A nanobody against Bacillus subtilis YopX

The starting design is a 122-residue nanobody that lays its CDR3 loop along a strand of its target, YopX, an uncharacterized protein from the SPbeta prophage of Bacillus subtilis. All structures and binding outcomes here are computed predictions, and none comes from an experiment.

Target sequence: MNTAYRVWDGEQMHYWDDEGLSLIIKSNGDWTLKRLYTDVLVPVVDSTNRNAALMWGAKVRGKFIYDRSIVKITSDDKESSDVCEVKFSDGVFQVDVSKISADYDVTAVGWVEYATIEVIGDVYQNPELLEGVK

Starting nanobody: EVQLLESGGGEVQPGGSLRLSCAASGFTFSINYMSWYRQAPGKQREWVSVISSSGSTFYAESVKGRFTISRDNAKNTLYLQMSSLRAEDTAVYYCTSEIKDEYRPGIYYEYWGQGTLVTVKP

In silico complex, binder last:
């Protein structure tokens, strides 16, 4: 299983596979992100910053999917599409497919077999995508 | 379950010596650095010493030359030998580490012991 993270620092996104990152998790769930710069670990951001967010991700069907990604969902017949936020809940990454499926509402991303799911952004860098219009 | 259990605190006269121990379990002790911190009444926690997995040691200036950190990887135990103790060394001493996640590179978990009290009589 491939487990990943990304951190929004209030201005830019940092990914687990960026060079030199270390994520420190405290027992109360607080966290600190650090980066090795030259020979010194430099704090980037921590959980006390109200504008920061830690987002877990995983590899699902060959693609990395993260909490709070924005996806475009297109039905297999290409007659229906929707733009929605991926939410990590109950141990799984979920999307609301009610606008493209008569049979399902919220479902796990890994179980969506009747539609194409394309990551088009995230709620921090692309908040306008959830409104449908800029 | 990660556990860090300090022992060896007590009362001592100025100039005296104490050895603190920290019994560690629930993680691979030998690959993680280990640290001592202390907190005096009414003060912020302060770093005392660290020992790397390879045995390299570092000390706060206030304790350098008086305290010696060491580890026994076979017993999963961290030590702090304190000598030439002063009233200012009175504090609760904590064993701590940022413990590597064994499966996810770049992820660490911070753990603290419950502490052991050292009192140096005035």

Numbering runs sequentially along each chain, not by an antibody scheme, and residues belong to the nanobody unless marked as the target's. Gly106, Tyr108 and Glu110 pair with the target strand through backbone hydrogen bonds at its Leu23 and Ile25. Ile107 sits against target Tyr5, Leu23 and Trp56, while Glu98 meets target Ile24, Tyr109 meets target Ile25, and Arg104 reaches target Thr3.

1. What does Glu98Leu do in CDR3? The candidate is predicted to bind better than the start and becomes the current lead. Both side chains rest on target Ile24, and leucine plausibly suits that hydrophobic neighbour better than a glutamate with no charged partner. Elsewhere, Phe58 gains contact with target Val40, and Tyr108 loses its packing against target Ile24.

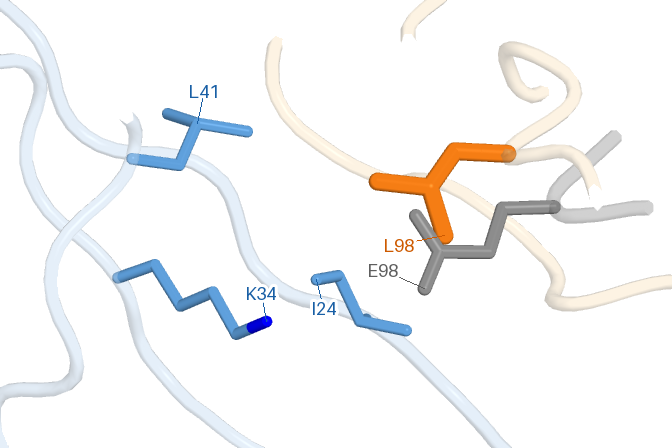
Glu98Leu near target Ile24, Lys34 and Leu41, with the old side chain gray, the new one orange and target residues blue. Each close-up shows one of several predicted models, with close polar atoms joined by dashes; the description keeps to bonds found in a majority of the models.

2. How does Arg104Met, further along CDR3, compare? Predicted affinity is about the same, so Arg104 stays. In the current lead, arginine touches target Asn2, Thr3 and Trp56, whereas methionine touches target Met1, Thr3, Ala4 and Trp56. Pro105 picks up target Met1, but Phe58 leaves target Val40. A long side chain seems to serve here with or without a charge.

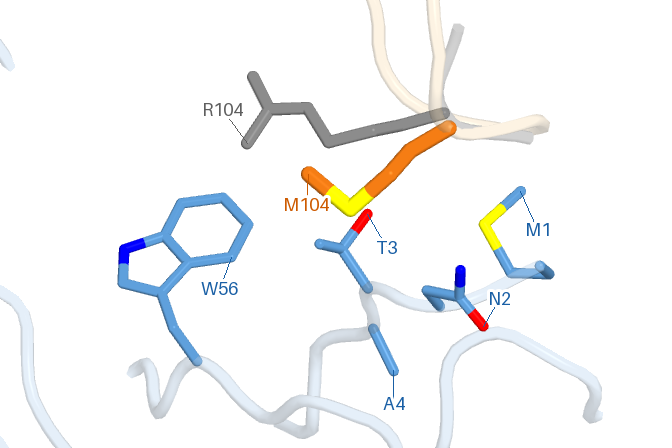
Arg104Met beside target Met1 through Ala4 and Trp56.

3. What follows from Leu98Glu + Gly106Lys + Tyr109Ile, all in CDR3? Predicted binding is weaker, and the candidate is set aside. The old residues contact target Ile24, Leu23 and Ile25 respectively, all on the paired strand. The model cannot place the new design reliably, so its contacts offer no explanation and no single replacement can be blamed.

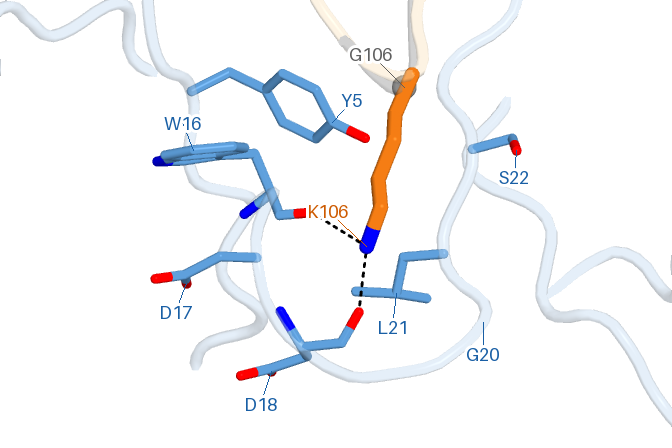
Gly106Lys with target Tyr5, Trp16, Asp17 and Asp18.

4. How does Asn32Ser + Lys100Arg + Gly106Lys fare? It is predicted to bind slightly more tightly, and all three replacements enter the current lead. Positions 32 in CDR1 and 100 in CDR3 have no lasting target contact before or after. Lys106 keeps glycine's backbone pairing with target Leu23 and adds hydrogen bonds to target Tyr5 and the backbone of target Trp16 and Asp18. An amine suits the carbonyls of this acidic loop, though the small gain belongs to the set.

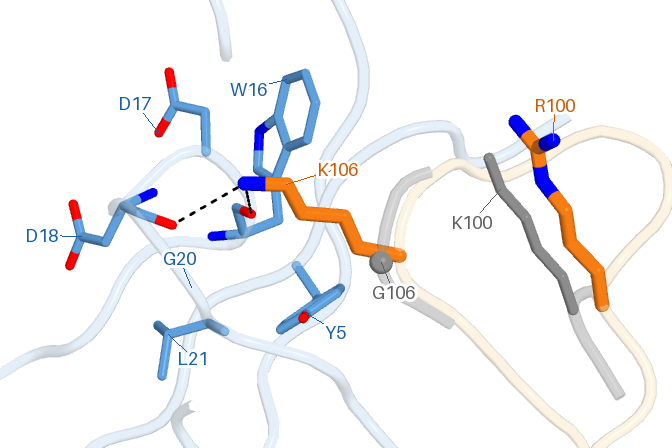
Gly106Lys and Lys100Arg, shown with target Tyr5, Trp16 and Asp18.

5. Does Phe58Tyr + Pro105Val change anything? Predicted binding is essentially level, and neither is retained. In CDR2, Phe58 lies against target Asp39, while tyrosine bonds to the backbone of target Thr38 and touches target Val40. Valine in CDR3 meets target Trp16 as proline does. Ser52 and Ser54 also gain hydrogen bonds to target Asp39, but such bonds may only repay the cost of displacing water.

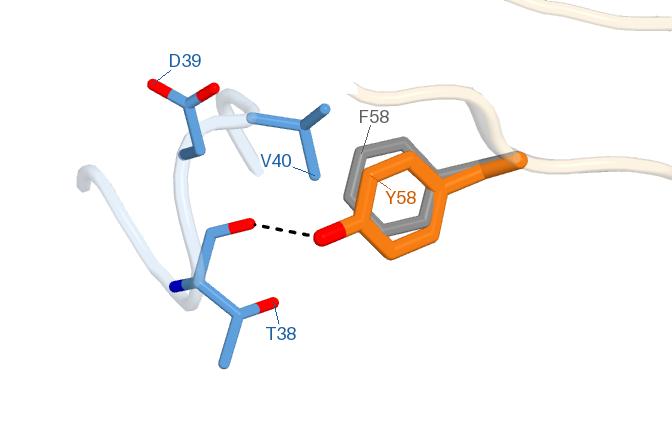
Phe58Tyr near target Thr38, Asp39 and Val40, with the old binder overlaid on the new pose.

6. What happens with Phe58Ala + Lys106Gly? By the model, this candidate is less likely to bind, so the current lead stands. Alanine removes the ring that meets target Asp39, and glycine removes the side chain reaching toward target Trp16 and Asp18. Either loss could matter, but they occur together and the resulting pose is uncertain.

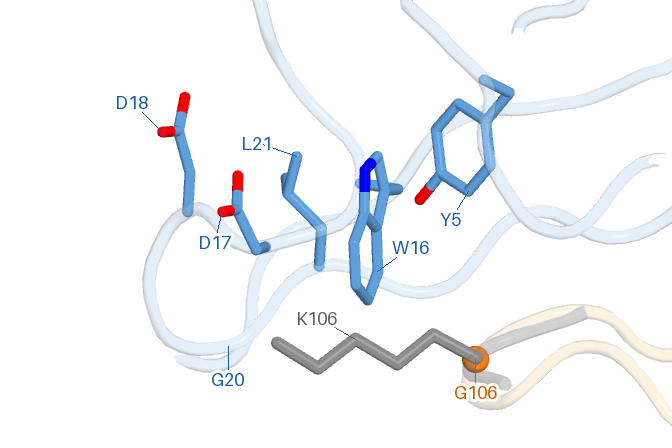
Lys106Gly beside target Tyr5, Trp16 and Asp18.

7. What does Leu98Glu + Tyr109Ile do to the current lead? Predicted affinity is higher, and both are carried forward. Glu98 keeps leucine's contact with target Ile24 and adds a salt bridge to target Lys34, a partner it lacks in the starting design. Ile109 only grazes target Ile25, where tyrosine packs against it. Tyr33 gains target Leu41, and Ser52 engages target Asp39 as Phe58 leaves it. The salt bridge is a plausible contributor, but context matters: this design differs from candidate 3 only by Asn32Ser + Lys100Arg. That pair therefore helps without steady target contact, perhaps by shaping the loops.

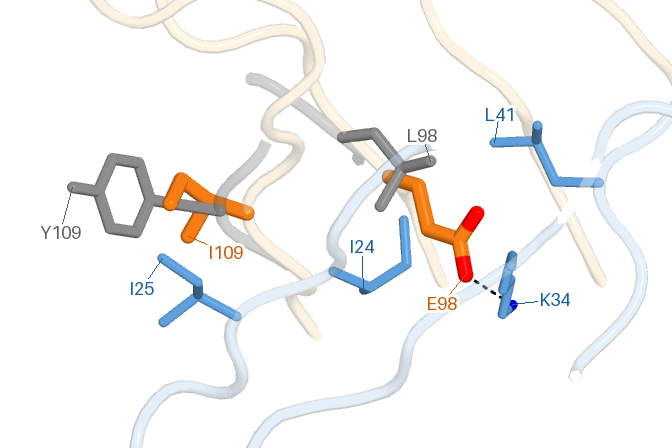
Leu98Glu and Tyr109Ile with target Ile24, Ile25, Lys34 and Leu41.

8. How does Ile107Met behave in CDR3? It is predicted to bind far worse, and Ile107 stays. Isoleucine fits against a hydrophobic cluster of target Tyr5, Leu23, Ile25 and Trp56, while methionine yields no dependable pose. Hydrophobicity alone appears insufficient, and isoleucine's branched, strand-favoring shape may be what this site needs.

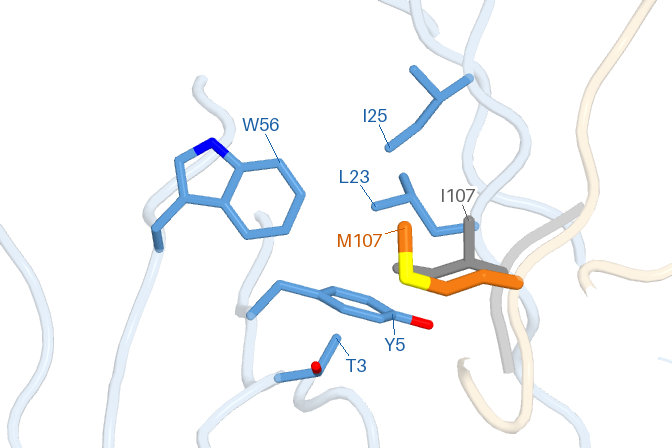
Ile107Met among target Tyr5, Leu23, Ile25 and Trp56.

9. What comes of Lys106Glu + Ile107Val? Predicted binding is much weaker, and the pair is dropped. With no reliable placement, the reasons must be inferred from the old contacts. Glutamate would bring negative charge toward target Asp17 and Asp18 and cannot donate lysine's side-chain hydrogen bonds, while valine would fill less of the hydrophobic cluster. Their shares cannot be separated.

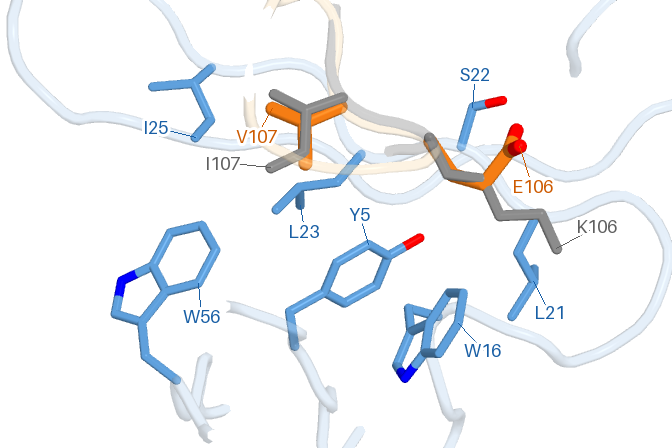
Lys106Glu and Ile107Val with target Tyr5, Trp16, Leu23, Ile25 and Trp56.

10. What is the effect of Ser54Leu in CDR2? The candidate is predicted to bind more weakly, so serine remains. Ser54 hydrogen-bonds to target Asp39, which leucine merely brushes, and a hydrocarbon is probably a poor neighbour for that carboxylate. Packing is also lost between Ser52 and target Asp39, Ile107 and target Ile25, and Tyr108 and target Leu41.

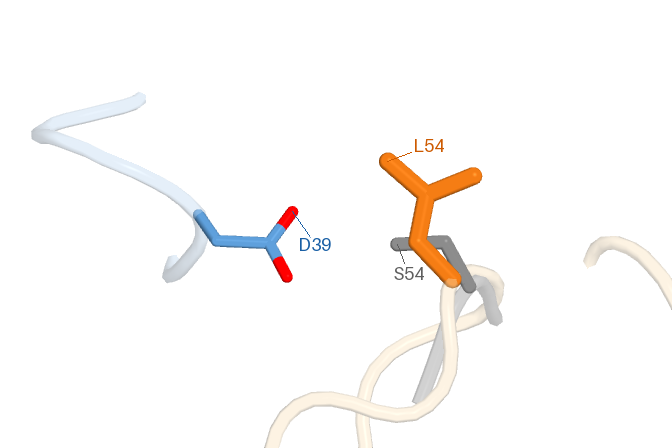
Ser54Leu next to target Asp39.

11. Where does Ser56Asn + Arg104Ser + Tyr108Met leave the design? Its predicted affinity is far lower, and the current lead is unchanged. Asn56 in CDR2 keeps serine's bond to target Asp39, Met108 keeps tyrosine's strand pairing and contacts with target Ser22, Ile24 and Leu41, and position 104 shifts from target Thr3 to Met1. Lys106 does lose its bond to target Trp16, and Ile107 its contact with target Ile25. These modest changes do not fully explain so large a drop.

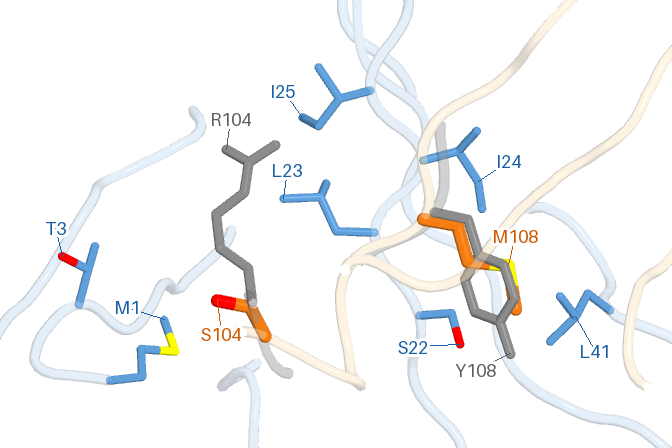
Tyr108Met and Arg104Ser with target Met1, Thr3, Ser22, Ile24 and Leu41.

12. How does Glu98Ala + Lys106Arg compare? The model finds it much less likely to bind, and neither replacement is kept. No trustworthy pose emerges. Alanine cannot form the salt bridge to target Lys34, and arginine's broad tip may not fit where lysine meets target Trp16 and Asp18. Either or both could be responsible.

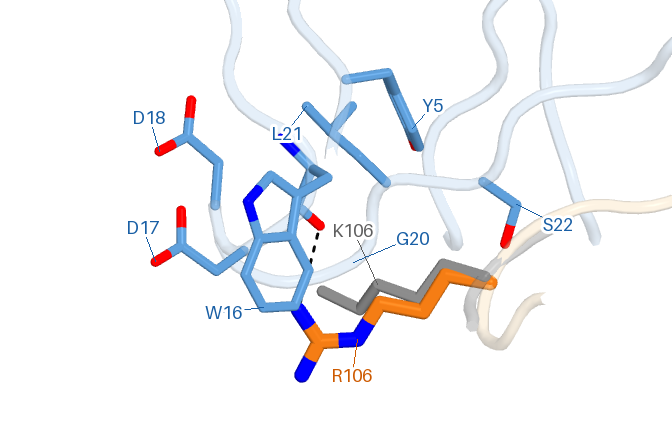
Lys106Arg near target Tyr5, Trp16, Asp17 and Asp18.

13. What does Glu98Asp do on its own? Predicted binding is far weaker, so Glu98 stays. Aspartate keeps the charge but is one carbon shorter, and the model no longer settles on a pose. Length probably matters: glutamate can lie along target Ile24 and reach target Lys34, whereas aspartate offers neither that reach nor leucine's hydrophobic surface.

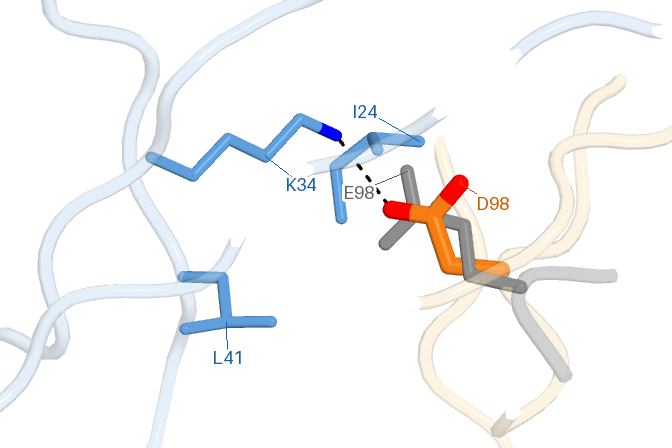
Glu98Asp with target Ile24, Lys34 and Leu41.

14. What results from Val50Leu + Phe58Ile + Glu110Ile? This candidate is predicted to bind much worse and is discarded. In the current lead's CDR2, Val50 touches target Val40 and Phe58 covers target Thr38 and Val40. Glu110 pairs with target Ile25 and lies against target Ile24 and Lys26. The new arrangement is unresolved, so altered packing and the loss of an acid near target Lys26 remain only possible causes.

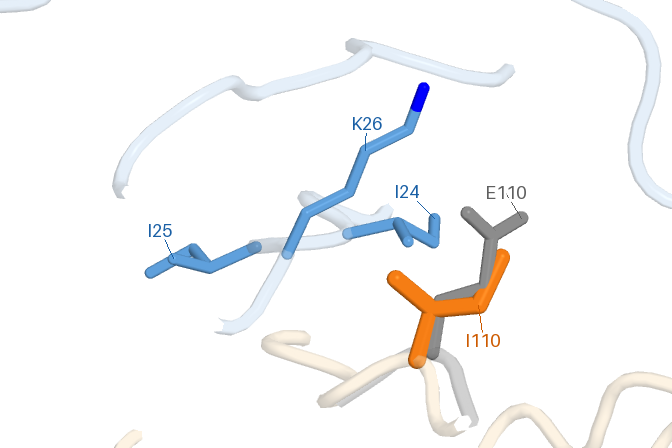
Glu110Ile beside target Ile24, Ile25 and Lys26.

15. How does Phe29Arg in CDR1 fare? It is predicted to bind more tightly and becomes the current lead. Neither side chain holds a target contact, so the effect appears indirect. The nanobody's Tyr37 gains a hydrogen bond to target Lys34, Trp47 meets target Pro43, and Phe58 meets target Val42, while Ser52 leaves target Asp39 and Ile107 leaves target Leu23. The nanobody may settle differently and engage its framework, but the contacts do not show why arginine would cause that.

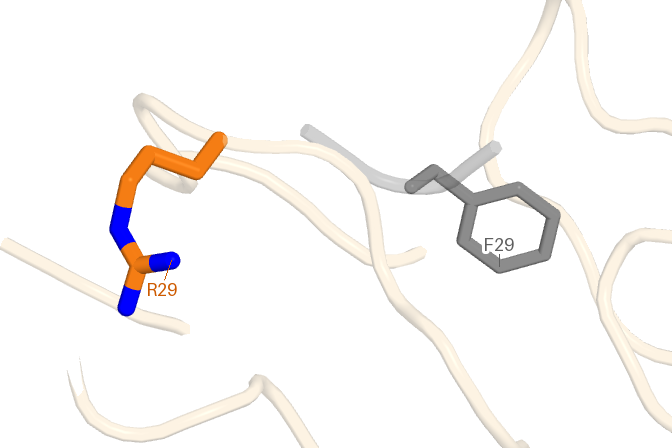
Phe29Arg with the old binder overlaid on the new pose and no target residue near enough to draw.

Candidate 15 is the best design overall and is predicted to bind far better than the start, with moderate confidence in its modelled interface. It carries Phe29Arg + Asn32Ser + Lys100Arg + Gly106Lys + Tyr109Ile, with position 98 back at glutamate.

Final nanobody: EVQLLESGGGEVQPGGSLRLSCAASGFTRSISYMSWYRQAPGKQREWVSVISSSGSTFYAESVKGRFTISRDNAKNTLYLQMSSLRAEDTAVYYCTSEIRDEYRPKIYIEYWGQGTLVTVKP

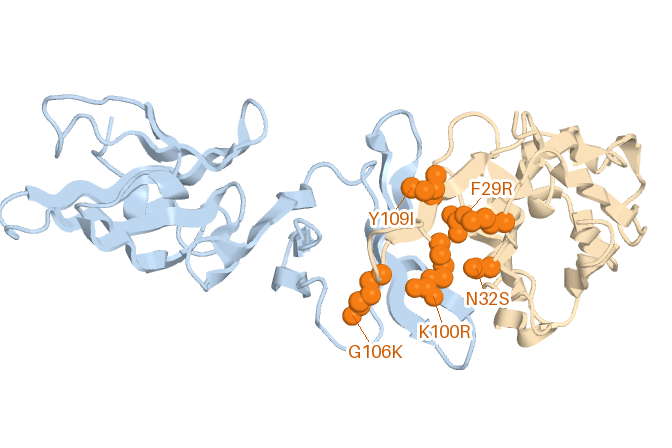
The final complex, with the target pale blue, the binder pale orange and side chains that differ from the start as orange spheres.

The predictions favor a CDR3 whose backbone at 106, 108 and 110 pairs with target Leu23 and Ile25. Along it they favor isoleucine at 107 against target Tyr5, Ile25 and Trp56, and glutamate at 98 where it can reach target Lys34. Lysine at 106, facing the loop at target Trp16 and Asp18, and tyrosine at 108 also belong to the favored arrangement, though their evidence comes only from combined replacements.

Around target Asp39 to Pro43, the predictions favor small polar residues at 54 and 56 near the acid, with Tyr33, Trp47, Val50 and Phe58 covering the hydrophobic stretch. They also favor Arg29 and the Ser32 and Arg100 pair, despite their lack of direct contact. They argue against methionine at 107, aspartate at 98 and leucine at 54, and, less directly, against an acid at 106 or removing the aromatic ring at 58.